Q: What are the target and the starting binder?

A: The target is a dienelactone hydrolase family protein from Kiloniella laminariae: MLVLVITDIWGRGSATDRWVLDLQKAGYEVLLLDPYEGQKRSFANETEAYTAFIECCGHEGYARRVESAVGQIAVQKPNSGLVLLGFSAGASAAWRVVGSGEKHGISHLIGFYPGQIRNNLGLSPGCPVTLIFPAAEDHFSVDDTISALREKQEVVCFKAEGAHGFLNPLSHNYCASEAQKYTDVICAEEKILIAFDVRNAIAELVGSIMSEEERASGS

The starting design is a 66-residue minibinder: MKREEFKEYLLALRSLFGKPMKEEYEEFLRLFKAGDYEGASKKYREMRKDLNFVYVPSRSEIEELE

Predicted complex (target, then binder):
């Protein structure tokens, strides 16, 4: 089973190193996609990282890179099953790929705090998608976004207690305890990345939040 | 290029191509053994320039190379 880790605008760093290590300990082969061609970059702040991201590829370019990488992986690693694990800009780029209508052999997309997804809510994914949103976003309503995505057959959404970027120590919003909870759930065992098992594990982690969403949706 | 970086690059090339192209792999190795670490790094980037992802070798894979 292959996992493609698709970084946020910070690229490769301590956050991705921990994810890679924990996924490897769980028995996965790990591939990594970042905006900076696999090179670790140092940024003084998020504005600098975002400027570099826009200069290197931007949101449209990042989605094209994810699509290209998925195609290359299908050639280089045939019959290996592929899970996408994306963060922020990386999750939004992956969403565009699984919703493109192209067949890519992707078994599951797990996405954390996708921001640009707000501009692509019309897409219908060709595989299971599990999205973990922050409690709030500065530029759009998380609840409205979840309501729109909930209508899609293949999509399950959760709301974390953390803010946008809570998984990355470089983010202003980093929360080590929340980061550890989600890392533990995602990296528990190789077969846990099957959509049914991942969703059940995340539902147990978030508990009443998932139950409240189900009750609020009128089920 | 440090010794650990060399192992990572070699394992990445072997994993992605099944086995690196013999001539390009041997040139990469020759540059490294000659102490031309900048040249070895450049060769690695050239061999993978069309790929949009990086293979990350595990610690056990690196240890088995030794």
């Amino acid at each position: 089973m292959l996992v493609l880790v698709i970084t946020d605008i910070w690229g490769r760093g301590s956050a991705t190193d921990r994810w890679v290590l924990d996924l490897q300990k769980a028995g996965y082969e790990v591939l990594l996609l970042d905006p900076y061609e696999g090179q670790k970059r140092s940024f003084a702040n998020e504005t600098e990282a975002y400027t570099a991201f826009i200069e290197c590829c931007g949101h449209e370019g990042y989605a094209r890179r994810v699509e290209s990488a998925v195609g290359q992986i299908a050639v280089q690693k045939p019959n290996s099953g592929l899970v996408l694990l994306g963060f922020s800009a990386g999750a939004s780029a992956a969403w565009r790929v699984v919703g493109s209508g192209e067949k890519h052999g992707i078994s599951h997309l797990i996405g954390f705090y996708p921001g640009q997804i707000r501009n692509n809510l019309g897409l219908s994914p060709g595989c299971p998608v599990t999205l973990i949103f922050p409690a709030a976003e500065d530029h759009f309503s998380v609840d409205d976004t979840i309501s729109a995505l909930r209508e899609k057959q293949e999509v399950v959404c959760f709301k974390a207690e953390g803010a946008h970027g809570f998984l990355n120590p470089l983010s202003h919003n980093y929360c080590a305890s929340e980061a550890q909870k989600y890392t533990d759930v995602i990296c528990a065992e190789e077969k846990i990345l099957i959509a049914f098992d991942v969703r059940n594990a995340i539902a147990e982690l978030v508990g009443s939040i998932m139950s409240e969403e189900e009750r609020a949706s009128g089920s | 290029m440090k010794r650990e970086e060399f192992k990572e690059y070699l394992l990445a090339l072997r994993s992605l191509f099944g086995k690196p192209m013999k001539e390009e792999y041997e040139e990469f190795l020759r540059l490294f053994k000659a102490g031309d670490y900048e040249g070895a790094s450049k060769k690695y980037r050239e061999m993978r320039k069309d790929l949009n992802f990086v293979y990350v070798p595990s610690r056990s894979e690196i240890e088995e190379l030794e």

Q: Where do they meet?

A: Binder loop residues 50 to 57 run along the target strand carrying V30, L31 and L32, between helices bearing Q24 and Q72. Binder V54 and V56 form backbone hydrogen bonds with that strand. All structures and outcomes here are model predictions, untested by experiment.

Q: What's the predicted binding outcome of the first step, binder changes F17T, D50T and N52L?

A: A reduction, so the start remains the incumbent, our best design so far. Binder F17 grazes target Q76, D50 and N52 hydrogen-bond to Q72 through their backbones, and N52 also bonds to S68. The variant cannot be placed reliably, and no single change can be blamed.

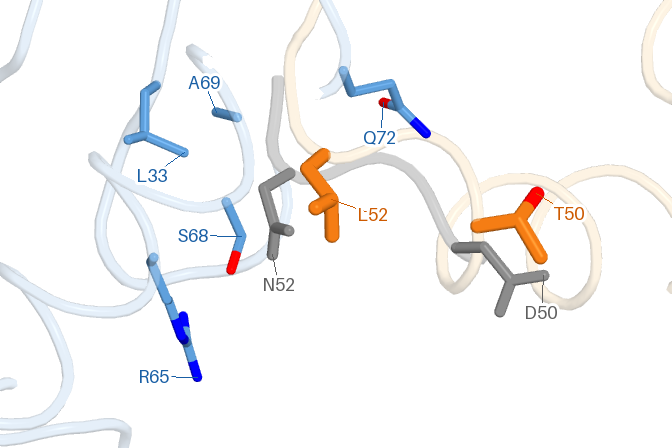
N52L and D50T near target S68, A69 and Q72, with old side chains gray, new ones orange and target residues blue. Each close-up shows one of several predicted models, with close polar atoms joined by dashes; the text goes by what most predictions agree on, which may be fewer bonds.

Q: Is predicted binding better after P20S, or not?

A: Better, yes, and it is kept. Neither residue holds a steady target contact in this binder loop. Serine may relax a backbone that proline constrains.

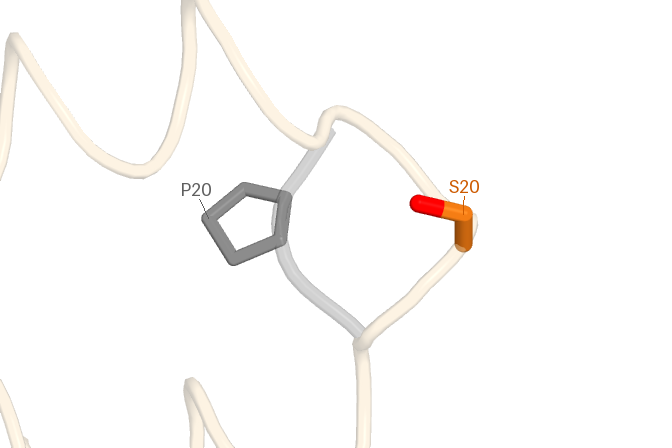
P20S, with the old binder laid onto the new pose and no target residue close enough to draw.

Q: Does L51N strengthen binding in the model?

A: No, binding gets far weaker, so it is dropped. Binder L51 rests against target Q72, and with asparagine no dependable pose emerges. Losing that nonpolar cover may be costly in this design.

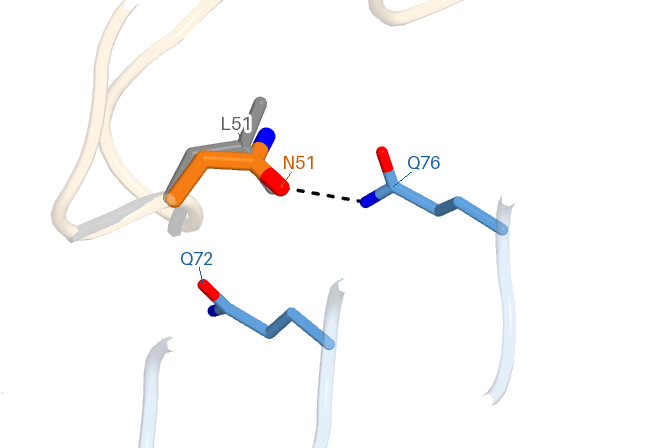
L51N beside target Q72 and Q76.

Q: What's the computed outcome of Y55E?

A: A large reduction, and the incumbent stays. Binder Y55 lies against target L31, while the variant has no reliable placement. Glutamate removes the ring and probably brings negative charge near target E29.

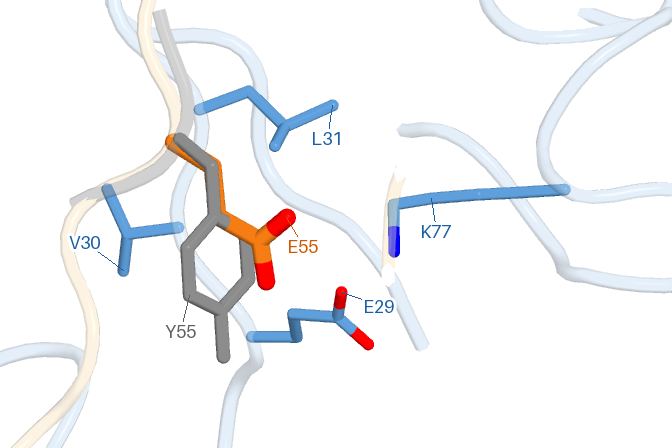
Y55E with target E29, V30, L31 and K77.

Q: Is binding expected to be better after K22P, N52L and V56M?

A: Better, yes, and all are carried forward. Binder L52 trades the hydrogen bond to target S68 for packing against R65, S68 and A69. M56 reaches beyond target V20 to V30 and L32, keeping its backbone bonds. Binder F53 loses target A69, and position 22 stays out of contact. Added nonpolar packing plausibly helps, though no change is isolated.

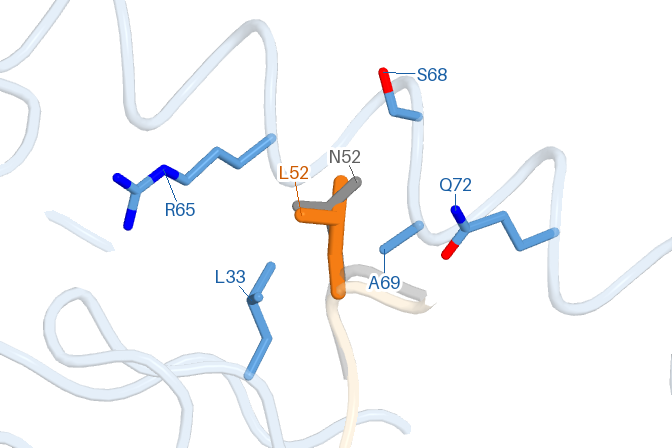
N52L among target R65, S68, A69 and Q72.

Q: Does L51D strengthen predicted binding?

A: No, it gets far weaker, and L51 stays. Aspartate leaves the complex unresolved. As with asparagine, a short polar group may be a poor substitute for leucine against target Q72 here.

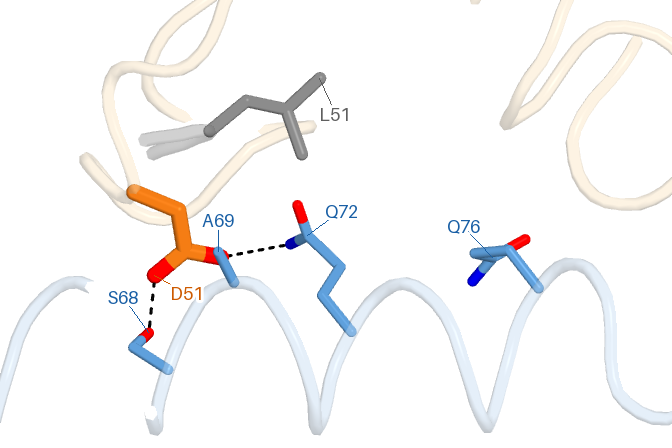
L51D near target Q72 and Q76.

Q: What's the modelled outcome of L52A with P57K?

A: A large reduction, so neither is kept. Alanine should cover less of target R65, S68 and A69, and lysine may loosen the loop where P57's backbone bonds to target Q24. With no trustworthy pose, either could be responsible.

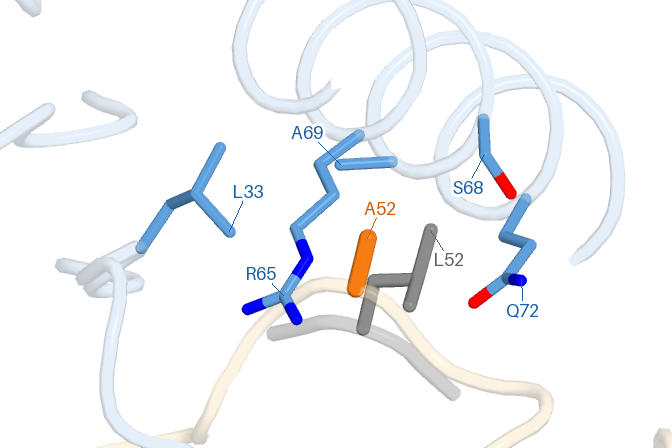
L52A facing target R65, S68 and A69.

Q: Is predicted binding better after E5R and F6L?

A: Better, yes, giving a new incumbent. Both sit in the binder's first helix without steady target contact before or after, so the contacts don't explain the gain.

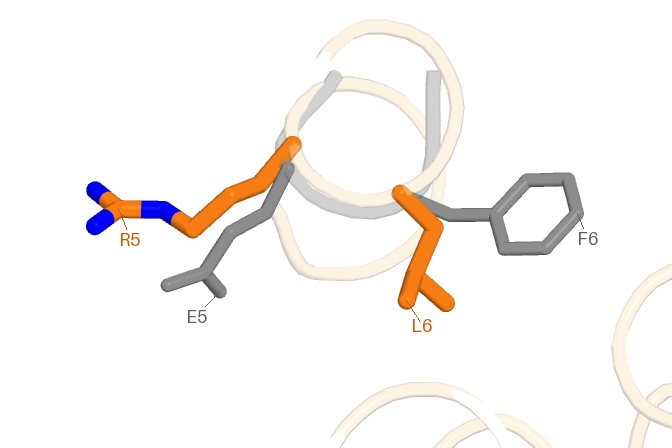
E5R and F6L, with no target residue close enough to draw.

Q: Do L16I, F17L, D50E and L52F strengthen computed binding?

A: No, it gets far weaker, and all are discarded. Binder I16 and E50 keep their predecessors' contacts, but L17 only brushes target Q76, and F52 shifts from R65 toward Q72. Binder S15 and Y55 lose hydrogen bonds to target K77 and E29, and L51 leaves Q72. Binder R48 gains a bond to target E37's backbone and F53 regains A69, apparently without compensating.

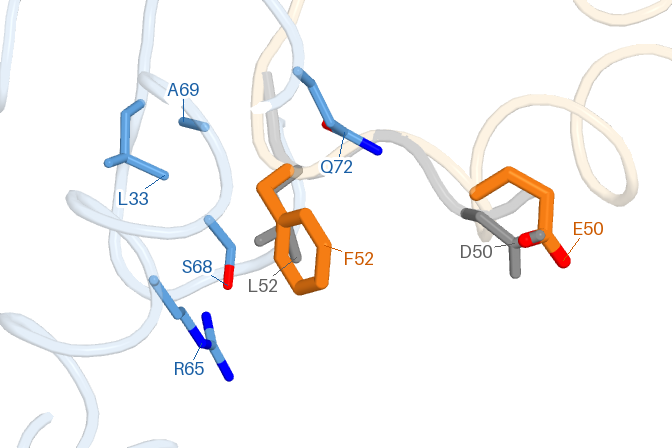
L52F and D50E near target R65, S68, A69 and Q72.

Q: What's the predicted outcome of M21K and M47I?

A: A reduction, so both methionines stay. Neither position, in a binder loop and the third helix respectively, steadily touches the target in either version. The contacts leave this unexplained.

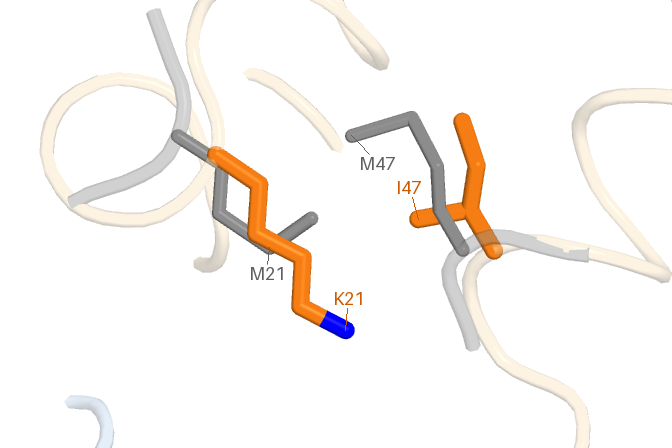
M21K and M47I, with no target residue close enough to draw.

Q: Is modelled binding better after M21K with L51N?

A: It's worse, and the incumbent holds. Binder N51 exchanges packing against target Q72 for a hydrogen bond to Q76, and F53 regains A69. K21 makes no steady contact. It also appears in the previous step and may be a liability, but is never tried alone.

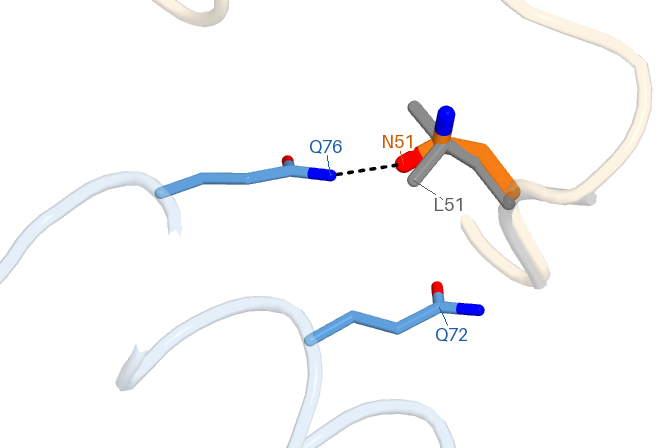
L51N with target Q72 and Q76.

Q: Do S20I, L51E, F53Y and Y55H strengthen predicted binding?

A: No, it gets far weaker, and none is kept. In the incumbent, S20 skims target Q76, L51 meets Q72, F53 nestles against L31, Q72 and I73, and Y55 covers L31 while bonding to E29. The variant's placement is uncertain. Extra polarity against this partly hydrophobic surface is a possible cause.

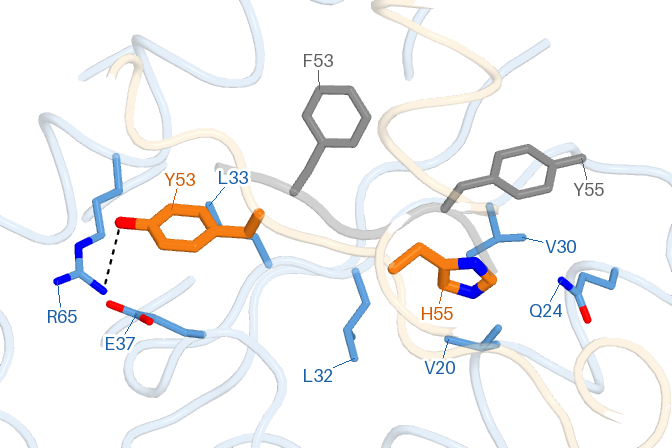
F53Y and Y55H with target V30, L32, L33 and R65.

Q: What's the computed outcome of L11V, L13A, L29K and L51N?

A: An improvement, and all join the incumbent. Binder positions 11, 13 and 29 are helical and lack steady target contacts. N51 again swaps target Q72 for a bond to Q76. Binder S15 gains a bond to target E29, Y55 settles against E29, and F53 trades Q72 for A69, while F17 leaves Q76. Given asparagine's earlier results, its value seems to depend on context; the helix changes may reposition the binder.

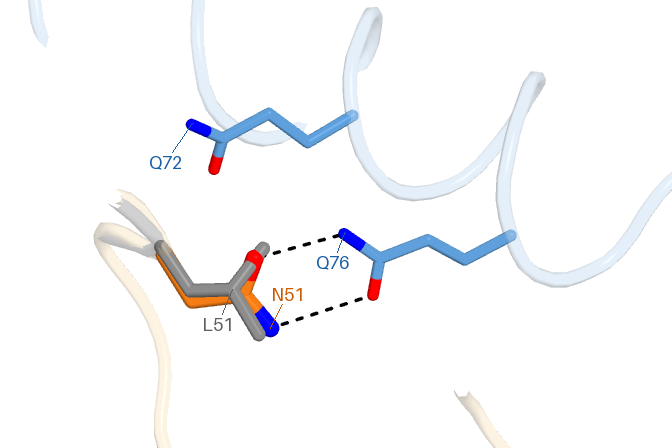
L51N next to target Q72 and Q76.

Q: Is binding expected to be better after D50N, N51Q, F53L and M56K?

A: It's far worse, so they are dropped. No convincing pose remains. The changes put at risk D50's backbone bond to target Q72, N51's bond to Q76, and F53's fit against L31, A69 and I73. Lysine would also bring positive charge where M56 touches hydrophobic residues and target R12.

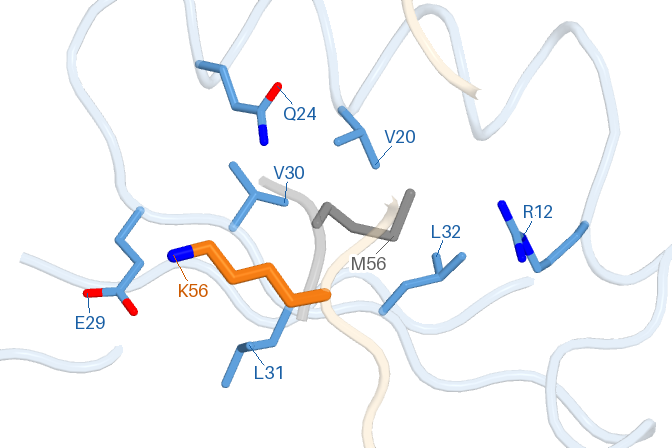
M56K among target R12, V20, V30 and L32.

Q: Do L16T, Y55W, M56I and S58T strengthen modelled binding?

A: No, it gets far weaker, and the incumbent stands. Binder L16 leans on target K77 and S58 on Q24, but the variant cannot be positioned with confidence. Tryptophan lacks tyrosine's hydroxyl for target E29, and branched isoleucine may lack methionine's reach, though neither effect is isolated.

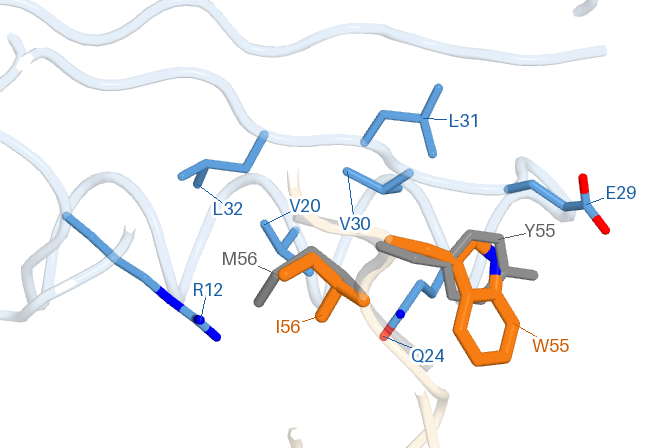
M56I and Y55W near target V20, E29, L31 and L32.

Q: What's the predicted outcome of S15T, D50L and L52F?

A: A large reduction, so none is adopted. Binder T15 touches target K77 but loses serine's hydrogen bonds to it and E29, and L16 loses K77. L50 and F52 retain their predecessors' contacts. That points tentatively to position 15, although L52F also features in an earlier large drop.

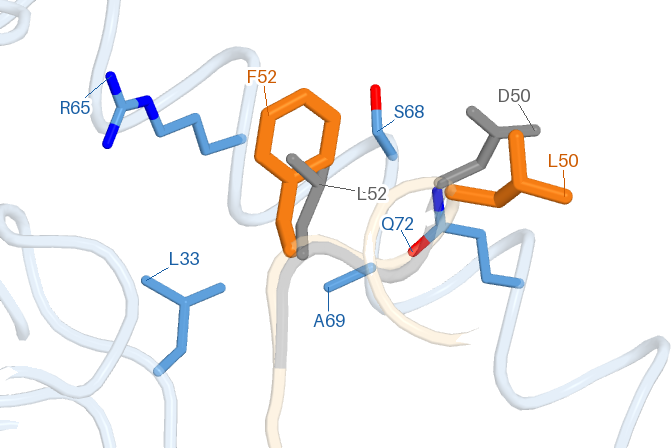
L52F and D50L near target R65, S68 and Q72.

Q: Is computed binding better after K33E, D50K, N51H and M56V?

A: It's far worse, and all are discarded. Binder K33 has no steady contact, D50 and N51 bond to target Q72 and Q76, and M56 reaches R12 and L32. Charge reversals or valine's shorter reach could matter, but the pose is too uncertain to tell.

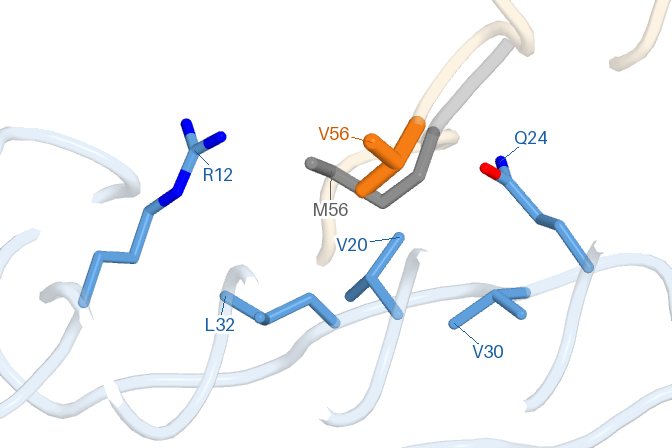
M56V with target R12, V20, V30 and L32.

Q: Do Y25F and S60E strengthen predicted binding?

A: No, it stays about the same, so the incumbent remains. These positions, in the binder's second and fourth helices, have no steady target contact either way.

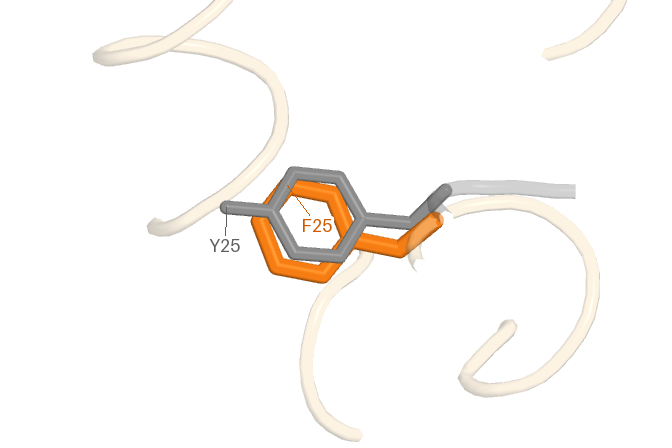
Y25F, with no target residue close enough to draw.

Q: Which design is best overall?

A: The one carrying E5R, F6L, L11V, L13A, P20S, K22P, L29K, L51N, N52L and V56M. It has a confidently modelled interface and far better predicted binding than the start: MKRERLKEYLVAARSLFGKSMPEEYEEFKRLFKAGDYEGASKKYREMRKDNLFVYMPSRSEIEELE

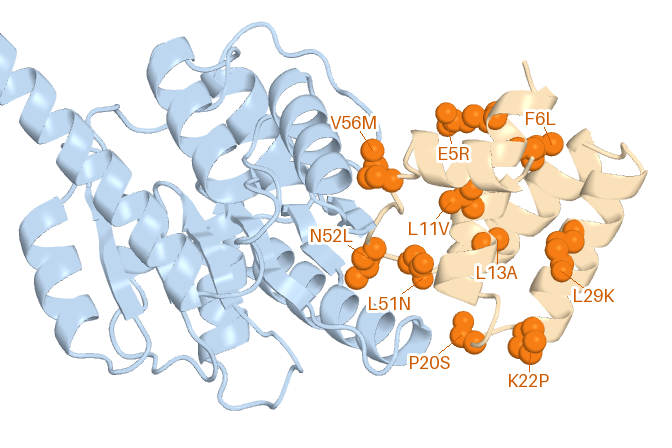
The final complex, with the target pale blue, the binder pale orange and side chains that differ from the start as orange spheres.

Q: What does this target want from a binder?

A: The predictions favor an extended loop anchored by backbone hydrogen bonds: binder 54 and 56 to target L32 and V30, 50 and 52 to Q72, and 56 and 57 to Q24.

Along it, they favor leucine at 52 against target R65 and S68, phenylalanine at 53 against L31, A69 and I73, tyrosine at 55 covering L31 and bonding to E29, and long, flexible methionine at 56 reaching V20, V30 and L32. Binder S15 offers a hydroxyl to target E29 and K77. Position 51 depends on context, taking leucine against Q72 or, alongside the helix changes, asparagine bonding to Q76.

They argue against acidic residues at binder 51 and 55 and, less firmly because those changes come in groups, against replacing S15, L52, F53 or M56. Binder E61 remains near the like-charged target E29, a possible repulsion left untested. Positions without steady contacts also shift predicted binding, so the supporting scaffold deserves attention too.